# Substitutions in a minibinder against a Nocardioidaceae XRE-family regulator

The starting design was a 71-residue, three-helix minibinder, modelled against a Nocardioidaceae transcriptional regulator with an XRE-family helix-turn-helix domain.

Target: MSRTDNAKTLAKAMGVRLRRRRKELGLSLSEVGRRSDVSPSYLTAVEAGTSTASLQVLARIAHALELTLGDFIAEQTVASVKAGRLDPKPGTHLVSSDTLQLKVAFANAEPDETGTCPLDVAGSSVVIVVRSGHLTVDVDDQTWQLEEGDSLHAQQPRQIRWRSGSSPSAFIWASAPPSIG

Starting design: GLTADEAYERYDRAQSALVRGKAAAEESGADPAVVEFYQRQIDRIDASFYQILVTYYSREEIDELARRIQQ

Structure prediction before any mutation:
Amino acid sequence: MSRTDNAKTLAKAMGVRLRRRRKELGLSLSEVGRRSDVSPSYLTAVEAGTSTASLQVLARIAHALELTLGDFIAEQTVASVKAGRLDPKPGTHLVSSDTLQLKVAFANAEPDETGTCPLDVAGSSVVIVVRSGHLTVDVDDQTWQLEEGDSLHAQQPRQIRWRSGSSPSAFIWASAPPSIG
Amino acid sequence: GLTADEAYERYDRAQSALVRGKAAAEESGADPAVVEFYQRQIDRIDASFYQILVTYYSREEIDELARRIQQ
């Protein structure tokens, strides 16, 4: 599914949400148009999902419908699916979409290679999973030896350094910002 | 990193340029496919920006931005 298809899906979802909220409040298209300074014909098109509204227009419509923009946008975020494949080439390759808060990377290291965490560790939790080989990992001032199948979770590390063993190693990085209560 | 206002300014500049491009194509009588191309890019940049907002900014930052841009 292309990015264009995702935008059309979002426009439809937003339109359904706008119409549902308008009906909940018992408002006509004309009344919402008056409140938001948006023509009723344009509002009809937005509800039908034939295009997205600009953020400025969406903010006005949300206000007219007694919604906050943040709640409205977060609720209308559409799930997407993207299948992928681990890259067998040396180096580090992003697995997750670059727009997700959860970042996942796959690394193939040559023997005796060194490096750092390929993901931003500031204020994040980081997990390392060793798929194959051996990995020595320094988290701040502590050293860990990881074998195939081992994992390590670091809560908000300041620095992570790693080195592979005498054979090729493959390992997965994941990071996410801390939970917000 | 960028504040929500700084991110919005970048988005708004690009989005407005696409809207102007669409309007110019319509006024010049361009092939409907050209007008549709502009509309697809507008939809794409709007949807991408919505995801940026929910990914990188707090609800409060988004709502404060919304109040300012309603002016």

Binder Y8, Y11, F49, Y50, L53 and I69 surrounded target L55, with Y50 also reaching target L10, M14, L58 and I73. Binder D43 and D46 hydrogen-bonded to target loop residue T52, while the third helix lay along target T68 to D71. All structures and binding effects here are computed estimates, not measurements.

Each trial modified the working design, meaning the best so far. Substitutions always refer to the binder.

## Trial 1

The interface with D43K + D63E was predicted to be far worse than the starting one, and both were discarded. Binder D43 had hydrogen-bonded to target T52, and D63 to the backbone of target L69 and G70. Longer side chains may have overshot these close partners, but the variant could not be placed reliably.

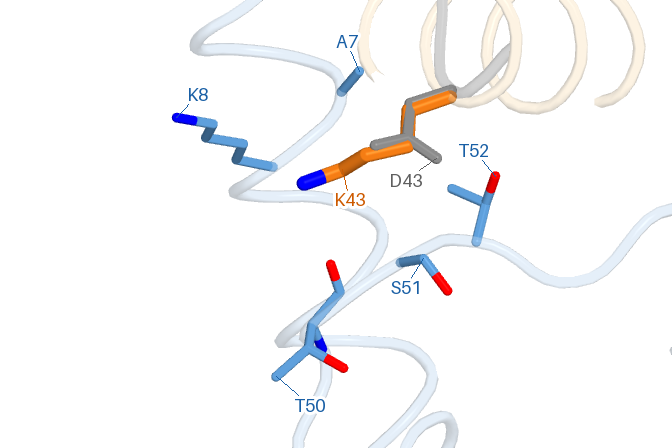
D43K overlaid on the earlier pose near target T50, S51 and T52, with the old side chain gray, the new one orange and target residues blue. Only one of the repeated predictions is pictured each time, with dashes for its possible hydrogen bonds; only those that persist from model to model count as bonds in the text.

## Trial 2

Y8M + L53R gave a severely compromised predicted affinity and was not kept. Both original residues had packed against target L55. No dependable pose emerged, although losing a ring and adding a charge beside this leucine plausibly disrupted its nonpolar enclosure.

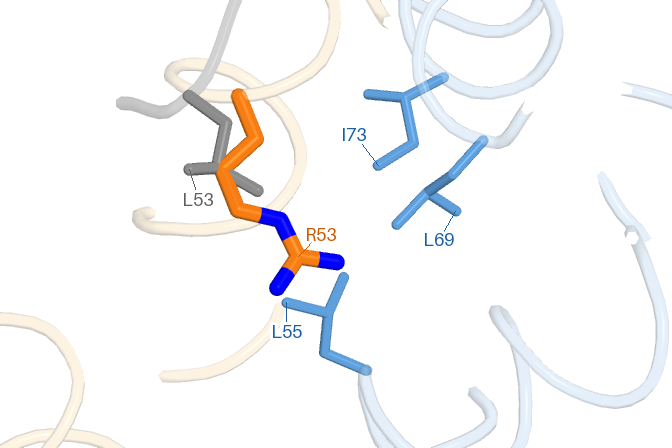
L53R overlaid on the earlier pose near target L55, L69 and I73.

## Trial 3

After I42E + R44A, the binder was expected to hold the target about as tightly as before, so the working design stayed unchanged. Binder I42 and R44 had only grazed target T52 and T4, respectively. E42 found no lasting partner and A44 brushed target A7, suggesting that both positions were peripheral.

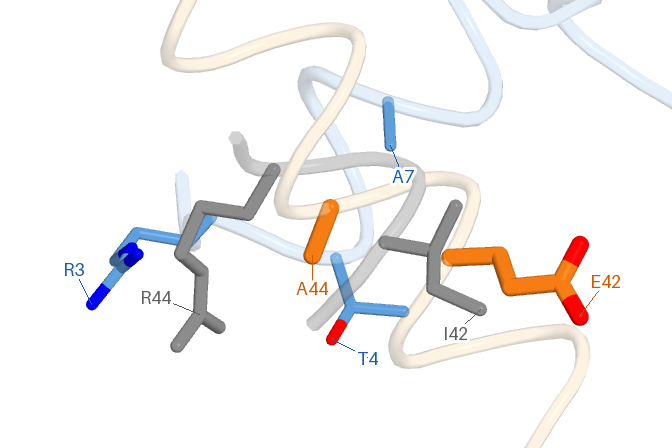
I42E + R44A with target R3, T4 and A7.

## Trial 4

Against the working design, Y8D + I62L lost heavily on predicted binding and was dropped. Binder Y8 had covered target L55, and I62 had rested on target L69 and G70. Aspartate is a poor partner for leucine, but without a trustworthy pose, the change in branching at 62 could not be excluded as a cause.

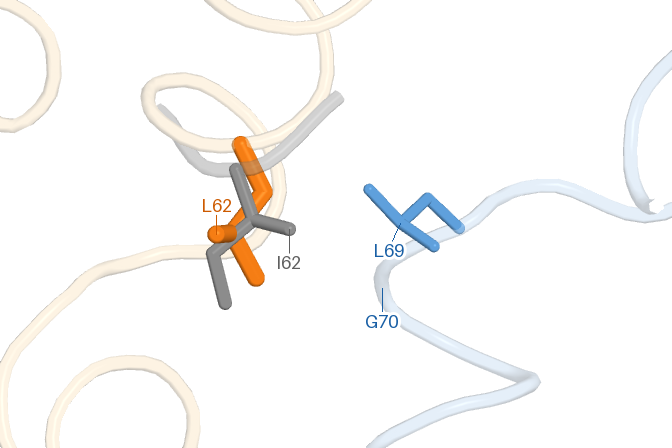
I62L overlaid on the earlier pose near target L69 and G70.

## Trial 5

Q15N + R59V yielded a weaker predicted binder and was set aside. Binder Q15 had scarcely reached target S54, whereas R59 had packed on target G70 and formed a salt bridge with D71. The variant's placement was uncertain, leaving the loss unexplained.

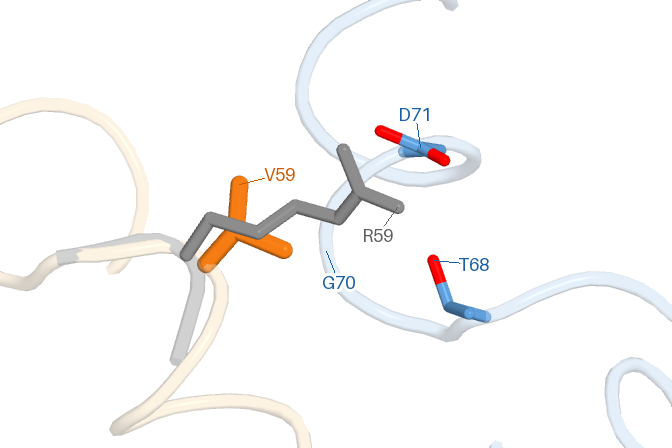
R59V overlaid on the earlier pose near target T68, G70 and D71.

## Trial 6

The modelled interface with D43N + D63N was better, and this variant became the working design. Binder N43 kept the contacts with target T52 and added a hydrogen bond to its backbone. N63 retained only the backbone bond to target G70. Asparagine is about the size of aspartate but can also donate hydrogen bonds, which may have suited the T52 loop.

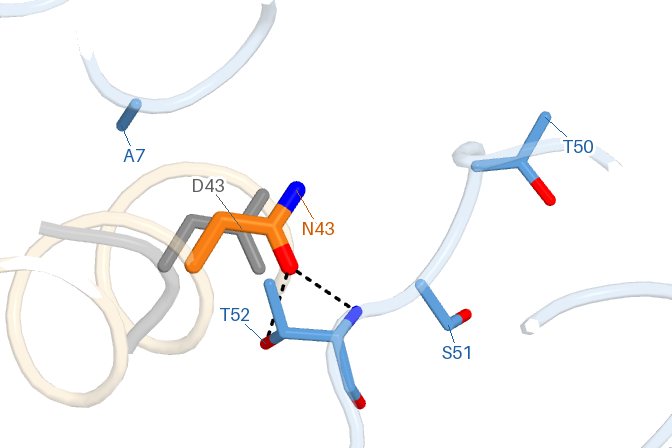
D43N with target T50, S51 and T52.

## Trial 7

I42Q + Q70L improved the predicted affinity, and both were carried forward. Position 42 remained marginal to target T52. Binder L70 gave up glutamine's backbone hydrogen bond to target A59 but packed across A59, R60 and H63. This broader contact with the target helix may have outweighed the hydrogen bonds lost here and at binder N43 and I69.

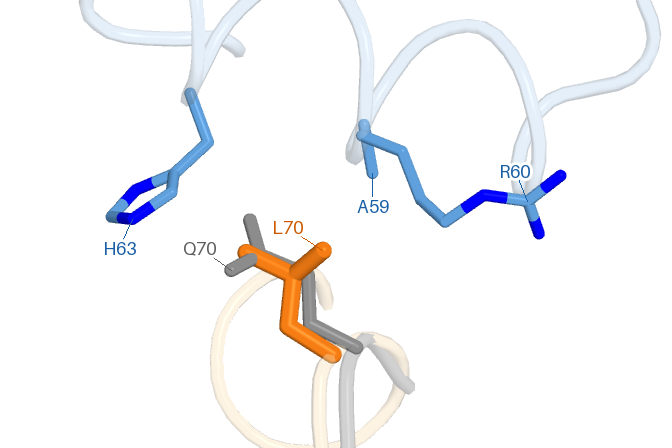
Q70L near target A59, R60 and H63, with the old binder overlaid on the new pose.

## Trial 8

After V54K + R59V, the binder was predicted to grip more tightly, and both were retained. Binder K54 kept only I73 of valine's target contacts, and V59 kept G70 while losing the D71 salt bridge. Binder I62 gained packing on target L69 and I73, perhaps compensating. R59V had also appeared in trial 5, so its effect apparently depended on context, or Q15N had caused that loss.

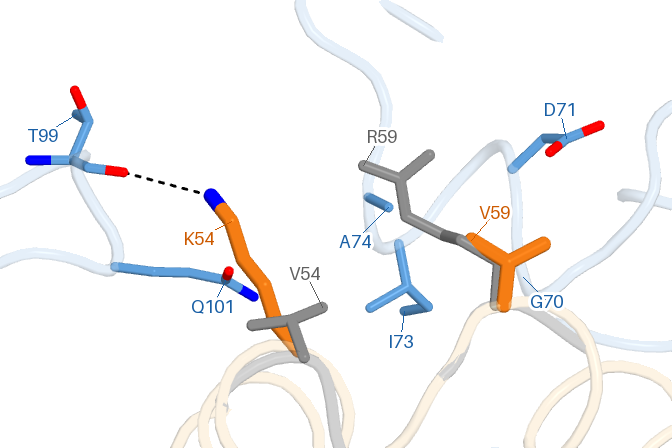
V54K + R59V near target G70, D71, I73 and A74, with the old binder overlaid on the new pose.

## Trial 9

Y8N + N63Q lost by a wide margin on computed binding and was rejected. Binder Y8 had packed on target L55 and hydrogen-bonded to Q56, while N63 had bonded to the backbone of target G70. No credible pose resulted. Removing the ring at 8 and lengthening residue 63 both echoed earlier losses, so either could have been responsible.

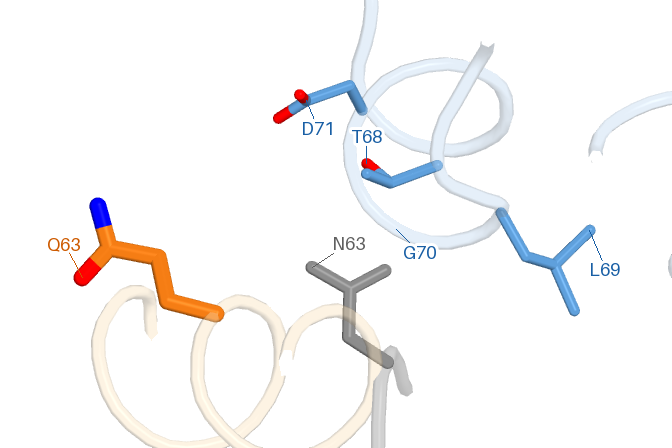
N63Q overlaid on the earlier pose near target T68 to D71.

## Trial 10

Y11S + D12H produced a much weaker predicted binder and was not adopted. Binder Y11 had packed on target L55 and hydrogen-bonded to its backbone, whereas D12 had only skimmed target Q56. Neither replacement maintained contact. Serine was probably too short to perform either of tyrosine's roles.

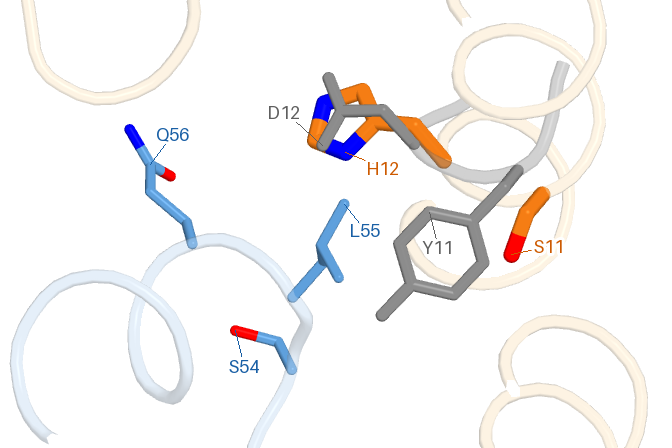
Y11S + D12H with target S54, L55 and Q56.

## Trial 11

The predicted interface with Y38W + Q42I surpassed that of the working design, and both were kept. Neither aromatic residue at 38 engaged the target consistently, and the restored I42 still only grazed target T52. Binder K54 gained a salt bridge with target E75, but contacts at the substituted positions did not explain the improvement.

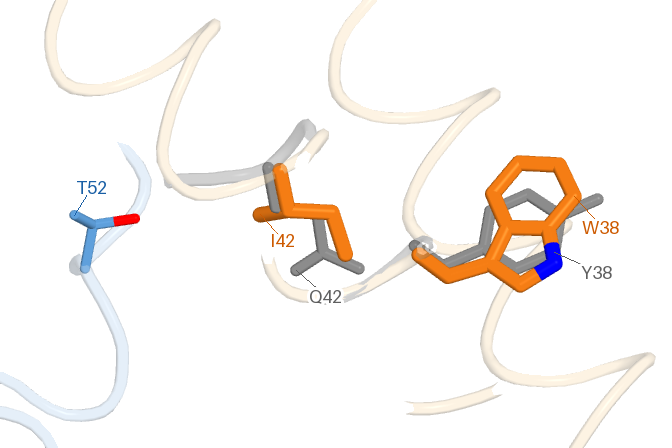
Y38W + Q42I with target T52, the old binder overlaid on the new pose.

## Trial 12

D46V + L70F sharply reduced the expected affinity and was discarded. Binder V46 still touched target T52 but could not hydrogen-bond as aspartate had. F70 lay on target L55 and Q56 instead of leucine's A59, R60 and H63. Binder Y11 also lost its hold on L55, suggesting that the bulky ring disturbed the surrounding packing.

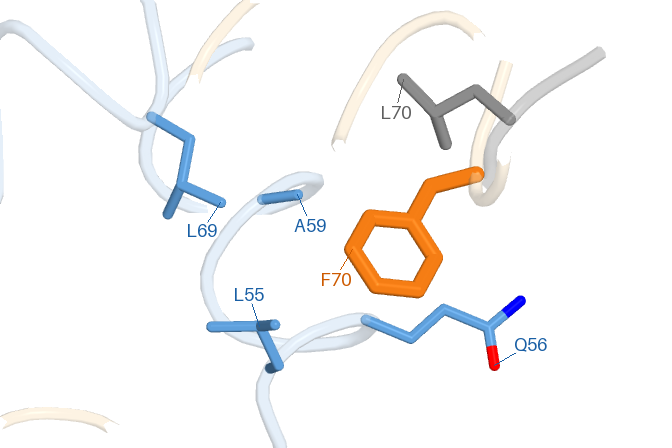
L70F near target L55, Q56 and A59, with the old binder overlaid on the new pose.

## Trial 13

After A47I + I69L, the binder held on more tightly in the prediction, and this variant became the working design. Binder I47 extended alanine's contacts with target A7 and L10 to A11 and T52, probably filling a nonpolar recess. Binder L69 preserved packing on target L55 and Q56 and restored a backbone hydrogen bond to Q56. Either change could have contributed.

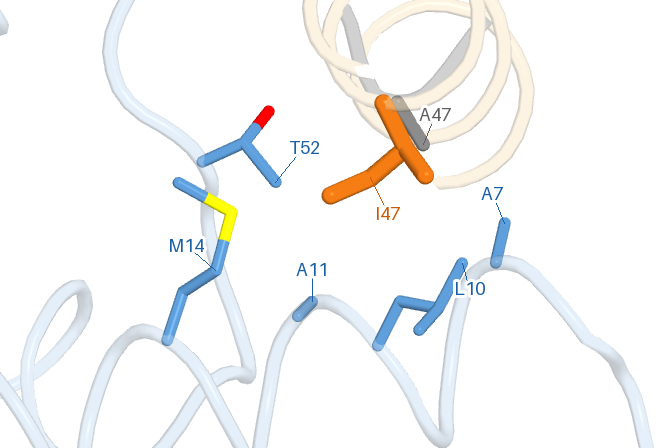
A47I with target A7, L10, A11 and T52.

## Trial 14

Against the working design, Y11W + I47F fell far behind on predicted binding and was dropped. Binder W11 packed on target S54 and L55 but lacked tyrosine's hydrogen bond to the L55 backbone. F47 reached target M14 and left A7, while binder N43 lost contact with target T50 and S51. The larger rings may have fitted these sites poorly.

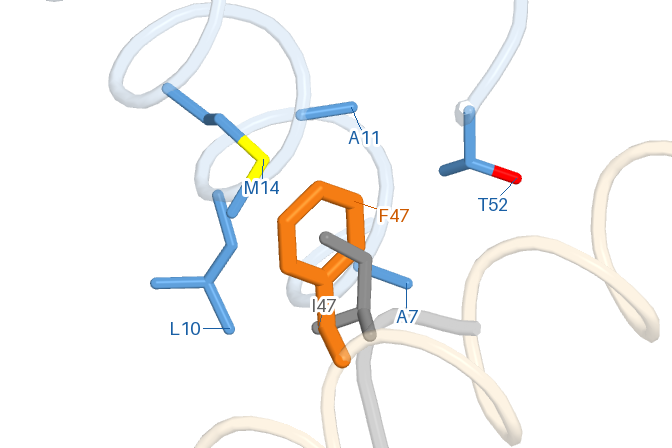
I47F with target A7, L10, A11 and M14.

## Trial 15

I42S + L53D gave a much weaker predicted binder, and neither was retained. Binder I42 had been marginal to target T52, whereas L53 had packed on target L55. No reliable pose was obtained. Since position 42 had tolerated polar residues, the charge at 53 was the likelier cause, consistent with trial 2.

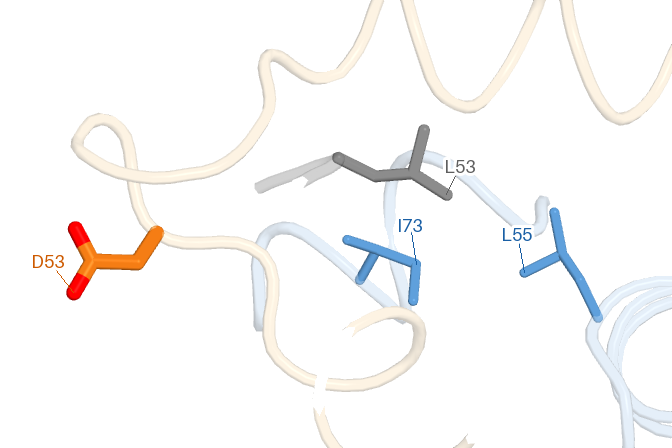
L53D overlaid on the earlier pose near target L55 and I73.

## Trial 16

The computed interface with I47A + N63L was far poorer, and the working design stood. Binder A47 gave up isoleucine's contacts with target A11 and T52. L63 touched target T68 and G70 but lacked asparagine's hydrogen bonds to them. Both reduced packing and unsatisfied polar groups may have mattered.

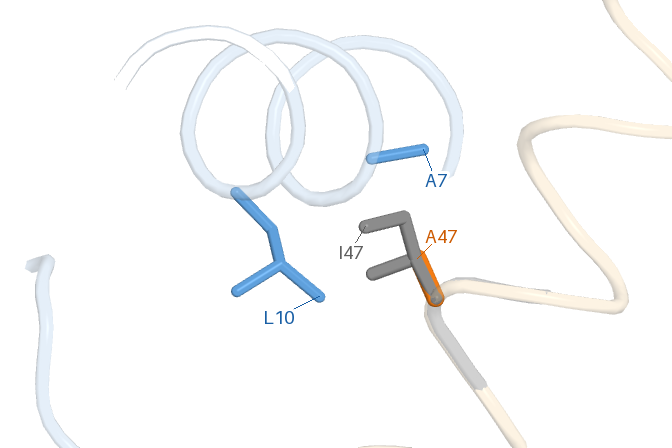
I47A near target A7 and L10, with the old binder overlaid on the new pose.

## Final design and target preferences

The best design came from trial 13 and carried Y38W + D43N + A47I + V54K + R59V + D63N + I69L + Q70L. It had a confidently modelled interface and was predicted to bind far better than the starting design.

Final design: GLTADEAYERYDRAQSALVRGKAAAEESGADPAVVEFWQRQINRIDISFYQILKTYYSVEEINELARRLLQ

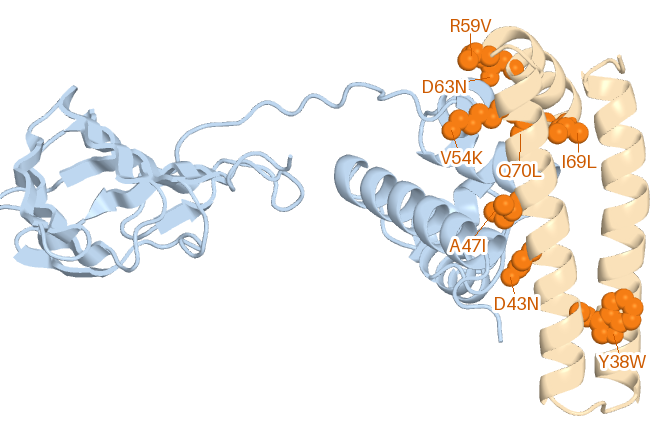
The final complex, with the target pale blue, the binder pale orange and side chains differing from the start as orange spheres.

Because substitutions were tested in pairs, single-position preferences remained inferences. The predictions favored enclosing target L55 with binder tyrosines at 8 and 11 and nonpolar residues at 49, 53 and 69. Binder Y50, never varied, linked this cluster to target M14, L58 and I73. Medium aliphatic side chains suited the flanking helices: isoleucine at 47 against target A7, L10 and A11, isoleucine at 62 against target L69 and I73, and leucine at 70 against target A59, R60 and H63.

At the polar edges, the predictions favored short hydrogen-bonding residues, with binder N43 and D46 at target T52 and binder N63 at target T68 and G70. Binder K54 could pair with target E75. They disfavored replacing either tyrosine at 8 or 11, charge at 53, phenylalanine at 47 or 70, and longer or nonpolar side chains at those short polar positions.